# Editing a minibinder against a GRIP2 PDZ domain

The surface this binder covers runs from a helix across neighboring strands to the surrounding loops, mixing nonpolar side chains with polar and positively charged ones. It belongs to a PDZ domain of glutamate receptor-interacting protein 2 (GRIP2) from *Xenopus laevis*.

Target sequence: TIEITLCKEGNSFGFVMRGGAHEDWHKSRALVVTYVRPGGPADREGTLKVGDRLLCVDGISLHNITHTDALSILRQCSQEGVFQIEYDV

Starting binder, 89 residues: SPSYTPRQERFLRRAREILEELARKRGVSESRADYLYDIILFVFEANGGKPNKRLARVLFREIKDEGEELSKSDFEWLKRELQKIIKAQ

Folding the sequences together gives this model.
Amino acid sequence: TIEITLCKEGNSFGFVMRGGAHEDWHKSRALVVTYVRPGGPADREGTLKVGDRLLCVDGISLHNITHTDALSILRQCSQEGVFQIEYDV
Amino acid sequence: SPSYTPRQERFLRRAREILEELARKRGVSESRADYLYDIILFVFEANGGKPNKRLARVLFREIKDEGEELSKSDFEWLKRELQKIIKAQ
């Protein structure tokens, strides 16, 4: 795993993710990055890529967390977030 | 934290109205409509708060749903409505 620090621009770190624990839709899935905005915070930092899995943010595990709760956690971050990611899958 | 500009607020308000119509008139549950709105907000912010063609492309990819809870016709209706408000910017 890799740890990176991203700084928000506006209300976002400049990436989108999909997945998470899901009760009514399908089996739970890992939270996976699906988009990194060119020129945004994640892109400028340079590590996060489409396909990477998000494991933790600010020490909060994203394991078995719904997509909605993951969105809330990211929105509630301060201007700086510390992410743990997995890119070898 | 910084609030949205009036233009951004107008986009988000119109998007919420579209999701409320999806729930009220097309039989999509309120919880699913709320979830779709959360996706729209997250992608909008990740795209830098710009209601442009990139937003449309990324957003429709992220909300495409061939599963049990959003029919193809409802997805296409939602896509058309969101395209209208993106073009109105």
């Amino acid at each position: 795993t890799i740890e990176i620090t991203l700084c928000k621009e506006g209300n976002s770190f400049g990436f989108v993710m999909r997945g998470g624990a899901h009760e009514d839709w399908h089996k739970s899935r890992a939270l996976v990055v699906t988009y990194v905005r060119p020129g945004g915070p994640a892109d400028r930092e340079g590590t996060l890529k489409v396909g990477d899995r998000l494991l933790c943010v600010d020490g909060i595990s994203l394991h078995n967390i719904t997509h909605t709760d993951a969105l809330s956690i990211l929105r509630q971050c301060s201007q700086e977030g510390v992410f743990q990611i997995e890119y070898d899958v | 934290s910084p609030s949205y500009t009036p233009r951004q607020e107008r986009f988000l308000r119109r998007a919420r109205e579209i999701l409320e119509e999806l729930a009220r008139k097309r039989g999509v549950s309120e919880s699913r409509a709320d979830y779709l709105y959360d996706i729209i907000l997250f992608v909008f912010e990740a795209n830098g708060g710009k209601p442009n063609k990139r937003l449309a492309r990324v957003l429709f990819r992220e909300i495409k749903d061939e599963g049990e809870e959003l029919s193809k016709s409802d997805f296409e209706w939602l896509k058309r409505e969101l395209q209208k408000i993106i073009k109105a910017q």

Every structure and outcome here comes from prediction, and no affinity has been measured. Each mutant is built on and compared with the best design so far, called the reference.

## I39→L and N47→V

What follows from I39→L and N47→V in the binder's second helix? The modelled interaction gets stronger. L39 rests against target L71, which isoleucine only grazed, and V47 replaces a hydrogen bond to target Y35 with packing. Better nonpolar fit is a plausible reason, though neither edit can be credited alone. Both enter the reference.

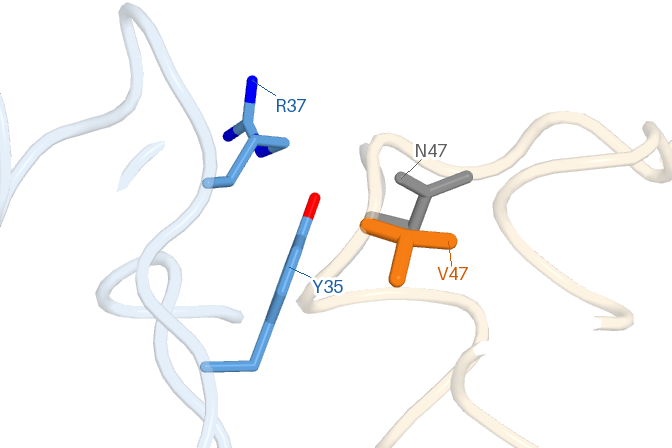
N47→V beside target Y35 and R37, with the old side chain gray, the new one orange and target residues blue. The close-ups each come from a single predicted structure, whose polar contacts are dashed; a bond that most other predictions lack is treated as absent in the text.

## P2→H, V47→D, G48→Y and E69→Y

How does V47→D fare alongside the loop edits P2→H, G48→Y and E69→Y? The set is predicted to be very harmful. D47 forms a salt bridge with target R37, while H2 and Y48 hydrogen-bond to target R75 and E9. However, position 47 stops packing on target Y35, and binder L41 leaves target R75. The new polar links may not repay the lost packing, and the reference stands.

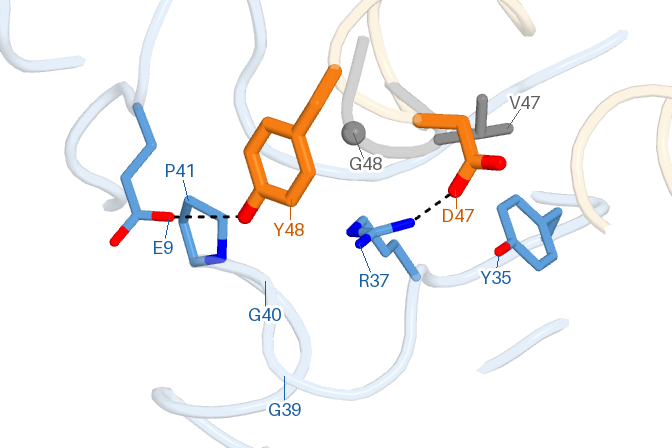
G48→Y and V47→D near target E9, Y35 and R37.

## Y4→W, F42→L and V58→A

Suppose Y4→W enlarges a loop residue while F42→L and V58→A shrink two helical ones: what happens? This is expected to hurt badly, and the mutant is dropped. It cannot be placed reliably on the target, so only the old contacts offer clues. F42 lay against target V16, M17, L71 and L74, and V58 against target Y35. Smaller side chains may leave those surfaces poorly covered, although the tryptophan could also contribute.

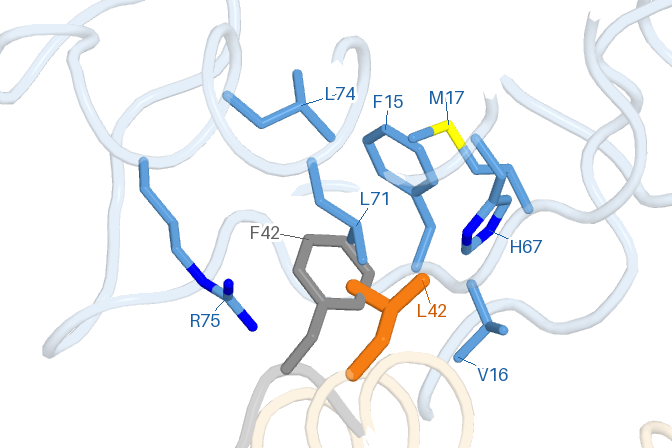
F42→L among target residues including V16, M17, L71 and L74.

## P2→V, D38→L and L41→F

Does the binder gain from P2→V, with D38→L and L41→F in its second helix? No, the modelled interaction gets much weaker. V2 meets target G10 and N11, L38 spreads over target T68, L71 and R75, and F41 keeps leucine's contact with R75. Meanwhile, binder F42 loses target M17, and binder E45 and E62 lose their salt bridges to target R75 and R18. The added bulk may shift the helix. The reference is unchanged.

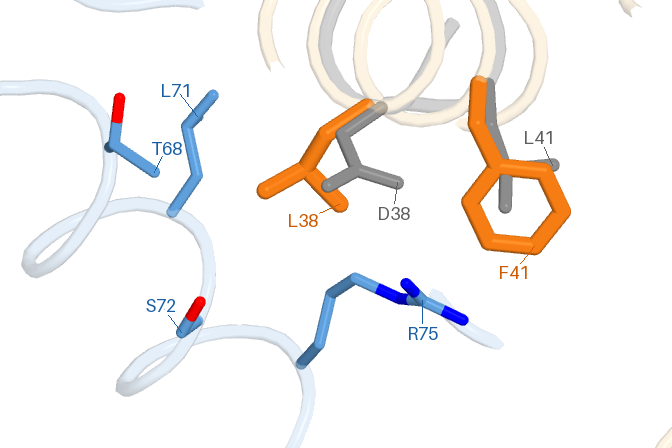
D38→L and L41→F facing target T68, L71, S72 and R75.

## E45→D, V47→M, E66→Q and Q83→L

What about E45→D, V47→M, E66→Q and Q83→L, spread over three helices? Together they are predicted to be harmful and are set aside. D45 contacts target N11 and S12 but, in this mutant, lacks the salt bridge to target R75, which may explain the decline. M47 still lies against target Y35, Q66 reaches target H67, and position 83 stays off the interface.

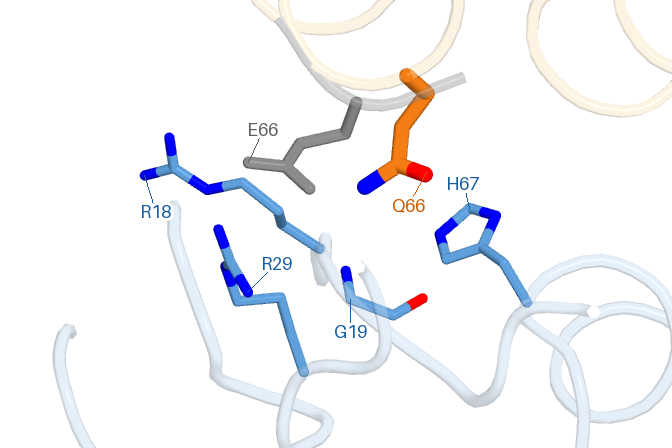
E66→Q near target R18, G19, R29 and H67.

## Y35→D

Can the binder's second helix trade a ring for a small acid through Y35→D? Yes, this edit is expected to help, and it is kept. The tyrosine hydrogen-bonded to target H67 and leaned on T68 and L71, whereas aspartate retains only the T68 contact. Binder F42 also picks up target R75. Removing the ring perhaps lets the helix settle better, even though position 35 itself touches less.

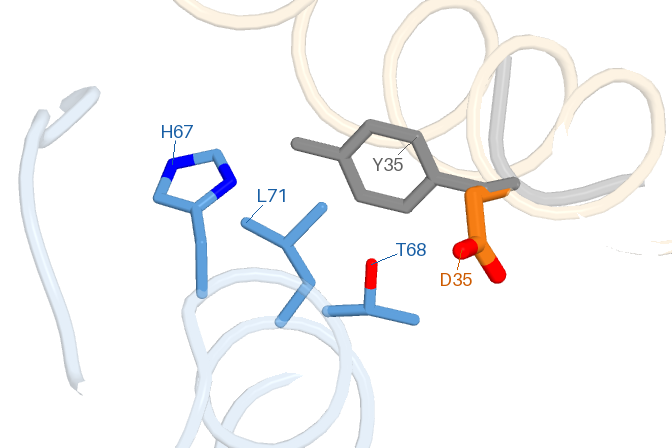
Binder Y35→D beside target H67, T68 and L71.

## L39→Q and E62→R

Where do L39→Q and the third-helix charge reversal E62→R lead? The modelled interaction gets far weaker, so neither stays. Q39 only brushes target L71. R62 gives up target V16 and T34 for hydrogen bonds to H67 and the M17 backbone, while binder F42 loses M17. A polar amide probably suits L71 poorly, and the long arginine may disturb nearby packing.

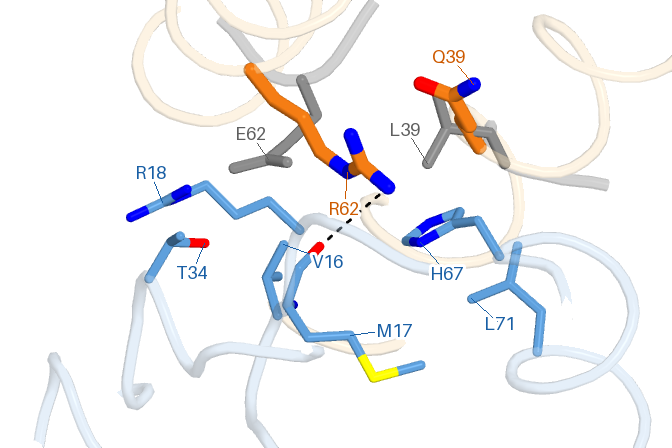
E62→R and L39→Q with target V16, M17, T34, H67 and L71.

## P2→V, E45→D and E62→S

How do P2→V and E45→D behave when combined with E62→S? The combination is predicted to be helpful and becomes the reference. Unlike proline, V2 holds steadily to the target, packing on G10 and making a backbone hydrogen bond to N11. D45 touches N11 too, and this time preserves the R75 salt bridge. These gains may outweigh S62's loss of the hydrogen bond to target T34. Edits from a rejected set can deserve another try.

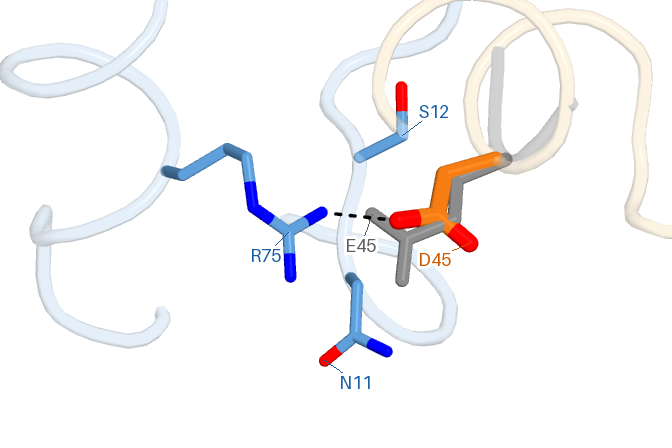
E45→D next to target N11, S12 and R75.

## D35→S, D38→L and E66→Y

What if D35→S, D38→L and E66→Y remove three acids from the binder's helices? That is expected to hurt greatly, and the reference holds. The mutant has no dependable bound arrangement to inspect. Previously, D35 sat against target T68, and E66 engaged target H67 and the G19 backbone. Losing those contacts or crowding position 38 could be responsible.

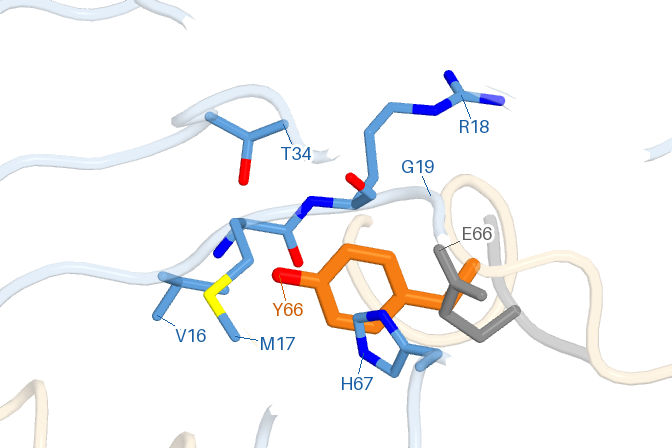
E66→Y near target R18, G19 and H67, with the mutant overlaid on the reference's pose.

## D38→A, R54→E, E66→Q and G67→Y

Which way do D38→A, R54→E, E66→Q and G67→Y move the design? The modelled interaction gets stronger, and all four carry forward. In the third helix, E54 hydrogen-bonds to target Y35 where arginine packed, and Q66 preserves the contacts with target G19 and H67. A38 and the loop residue Y67 merely skim the target helix. Binder Y4 and D35 gain hydrogen bonds to target R75 and T68, so the benefit may be partly indirect.

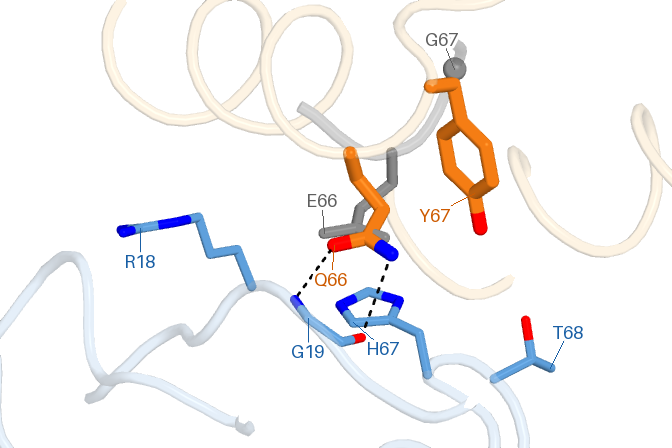
E66→Q and G67→Y by target R18, G19, H67 and T68.

## E17→R, K53→A and L55→F

Do E17→R, K53→A and L55→F, in the first and third helices, make a difference? They are predicted to be harmless but bring no gain, so they are not adopted. None of these positions holds a lasting target contact before or after. Binder V47 adds a backbone hydrogen bond to target R37, without evident benefit.

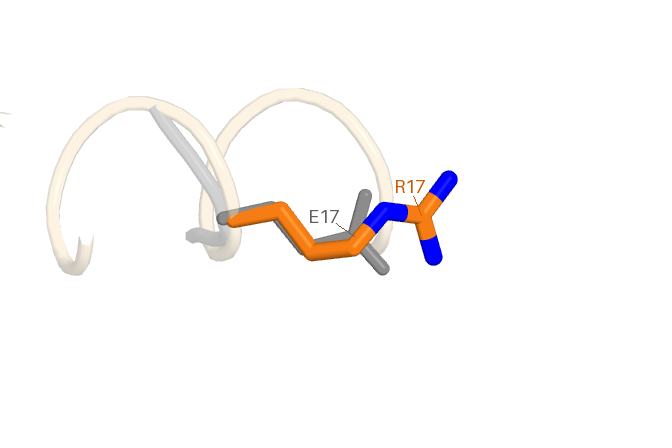
E17→R, with no target residue close enough to draw.

## L41→I and D65→E

What comes of the conservative helical pair L41→I and D65→E? The modelled interaction stays about the same, and the reference remains. Isoleucine covers target R75 as leucine did, and either acid at binder position 65 only grazes target R18.

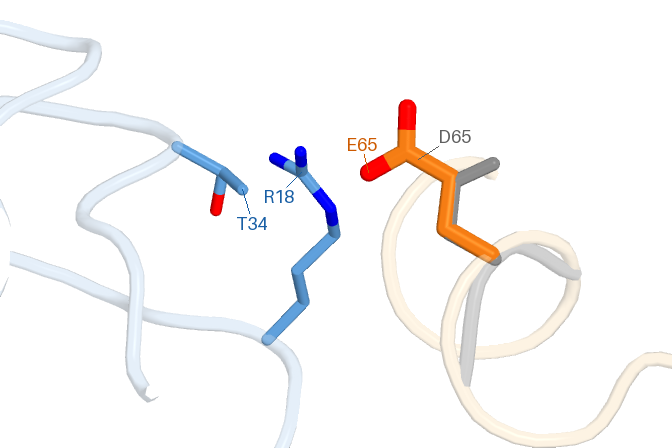
D65→E in the paired mutant, near target R18 and T34.

## D65→E

Does D65→E act differently alone? It is expected neither to help nor to hurt, and is left out. The longer acid still only skims target R18 and T34, suggesting that the preceding pair hid no opposing effects.

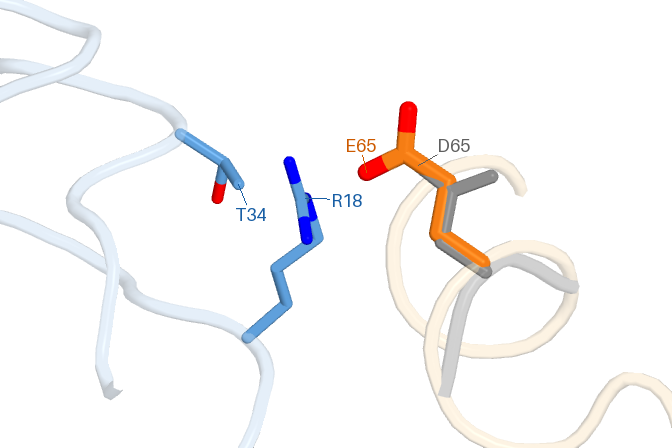
D65→E alone, near target R18 and T34.

## Q89→D

Does a new charge at the binder's C-terminus, Q89→D, matter? The modelled interaction is essentially unchanged. Neither side chain has a steady partner on the target, and the reference keeps glutamine.

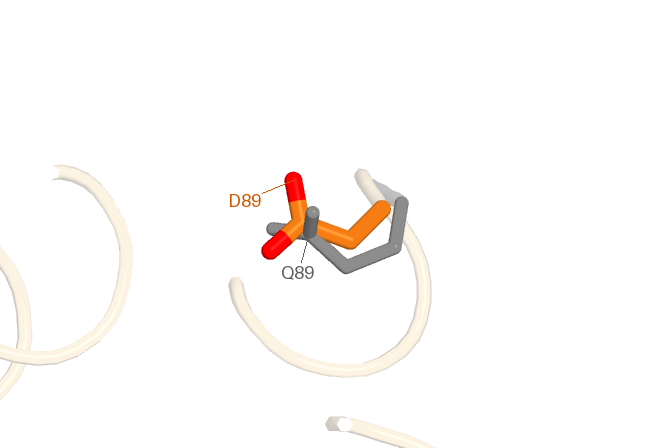
Q89→D, with no target residue within drawing range.

## K64→R and K84→R

What do K64→R and K84→R do in the third and fourth helices? The swaps are predicted to be harmless, with no advantage. Both preserve charge at positions that remain off the interface, and the lysines stay.

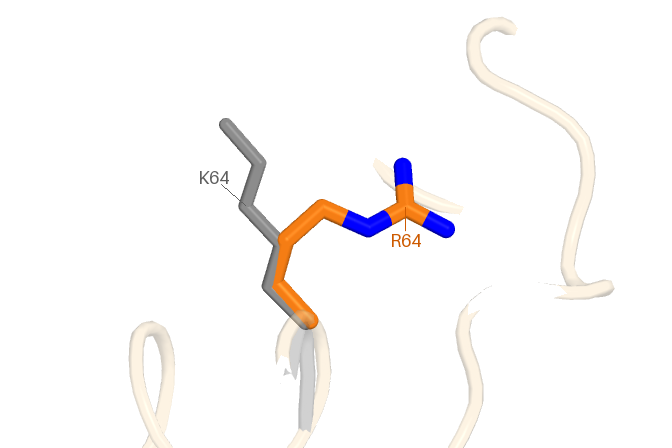
K64→R, with no target residue near enough to appear.

## A46→Q

How does the second helix take a longer side chain with A46→Q? This edit is expected to hurt. Q46 keeps alanine's backbone hydrogen bond to target R37, packs against S12, F15 and V16, and hydrogen-bonds to S12 and the backbone of G14 and F15. These contacts do not explain the decline, though burying a larger polar group may cost more than it returns. Alanine stays.

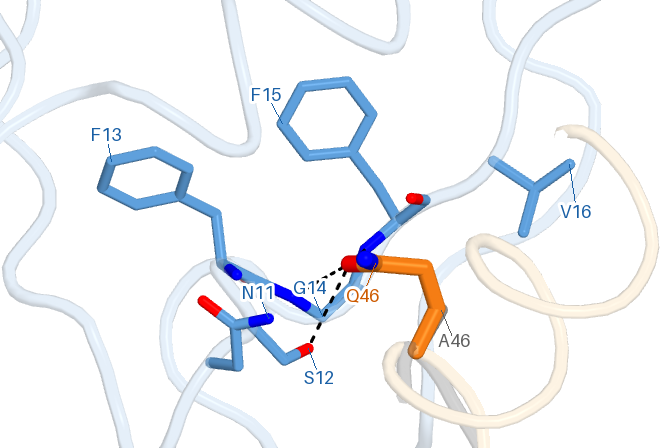
A46→Q against target S12, G14, F15 and V16.

## What this target wants from a binder

The best design is the reference formed by adding D38→A, R54→E, E66→Q and G67→Y to the earlier I39→L, N47→V, Y35→D, P2→V, E45→D and E62→S. Its modelled interaction is far stronger than the starting design's, and its interface is confidently predicted.

Final sequence: SVSYTPRQERFLRRAREILEELARKRGVSESRADDLYALILFVFDAVGGKPNKELARVLFRSIKDQYEELSKSDFEWLKRELQKIIKAQ

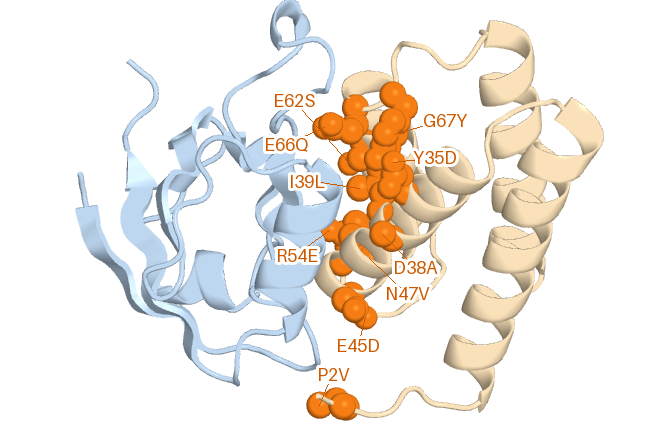
The final complex, with the target pale blue, the binder pale orange and side chains that differ from the start as orange spheres.

The predictions favor a nonpolar center on the binder's second helix. Aromatic F42 spans target V16, M17, L71 and L74, flanked by L39 on target L71 and V43 on target V16. Binder V47 and V58 cover target Y35, and either leucine or isoleucine at position 41 suits target R75.

Around that center, they favor an acid at binder position 45 that reaches target R75, and hydrogen-bonding side chains: Y4 to target R75, D35 to T68, E54 to Y35 and Q66 to the G19 backbone. Binder V2 adds a small nonpolar contact with target G10. Most of these preferences are inferred from contacts or grouped edits, but aspartate over tyrosine at 35 and alanine over glutamine at 46 are tested alone.

The predictions disfavor combinations that shrink binder F42, make L39 polar, put a charge at 47 or place leucine at 38. Edits away from the interface make little difference, and extra contacts appear to be a poor trade when they disturb the central packing or the salt bridge to target R75.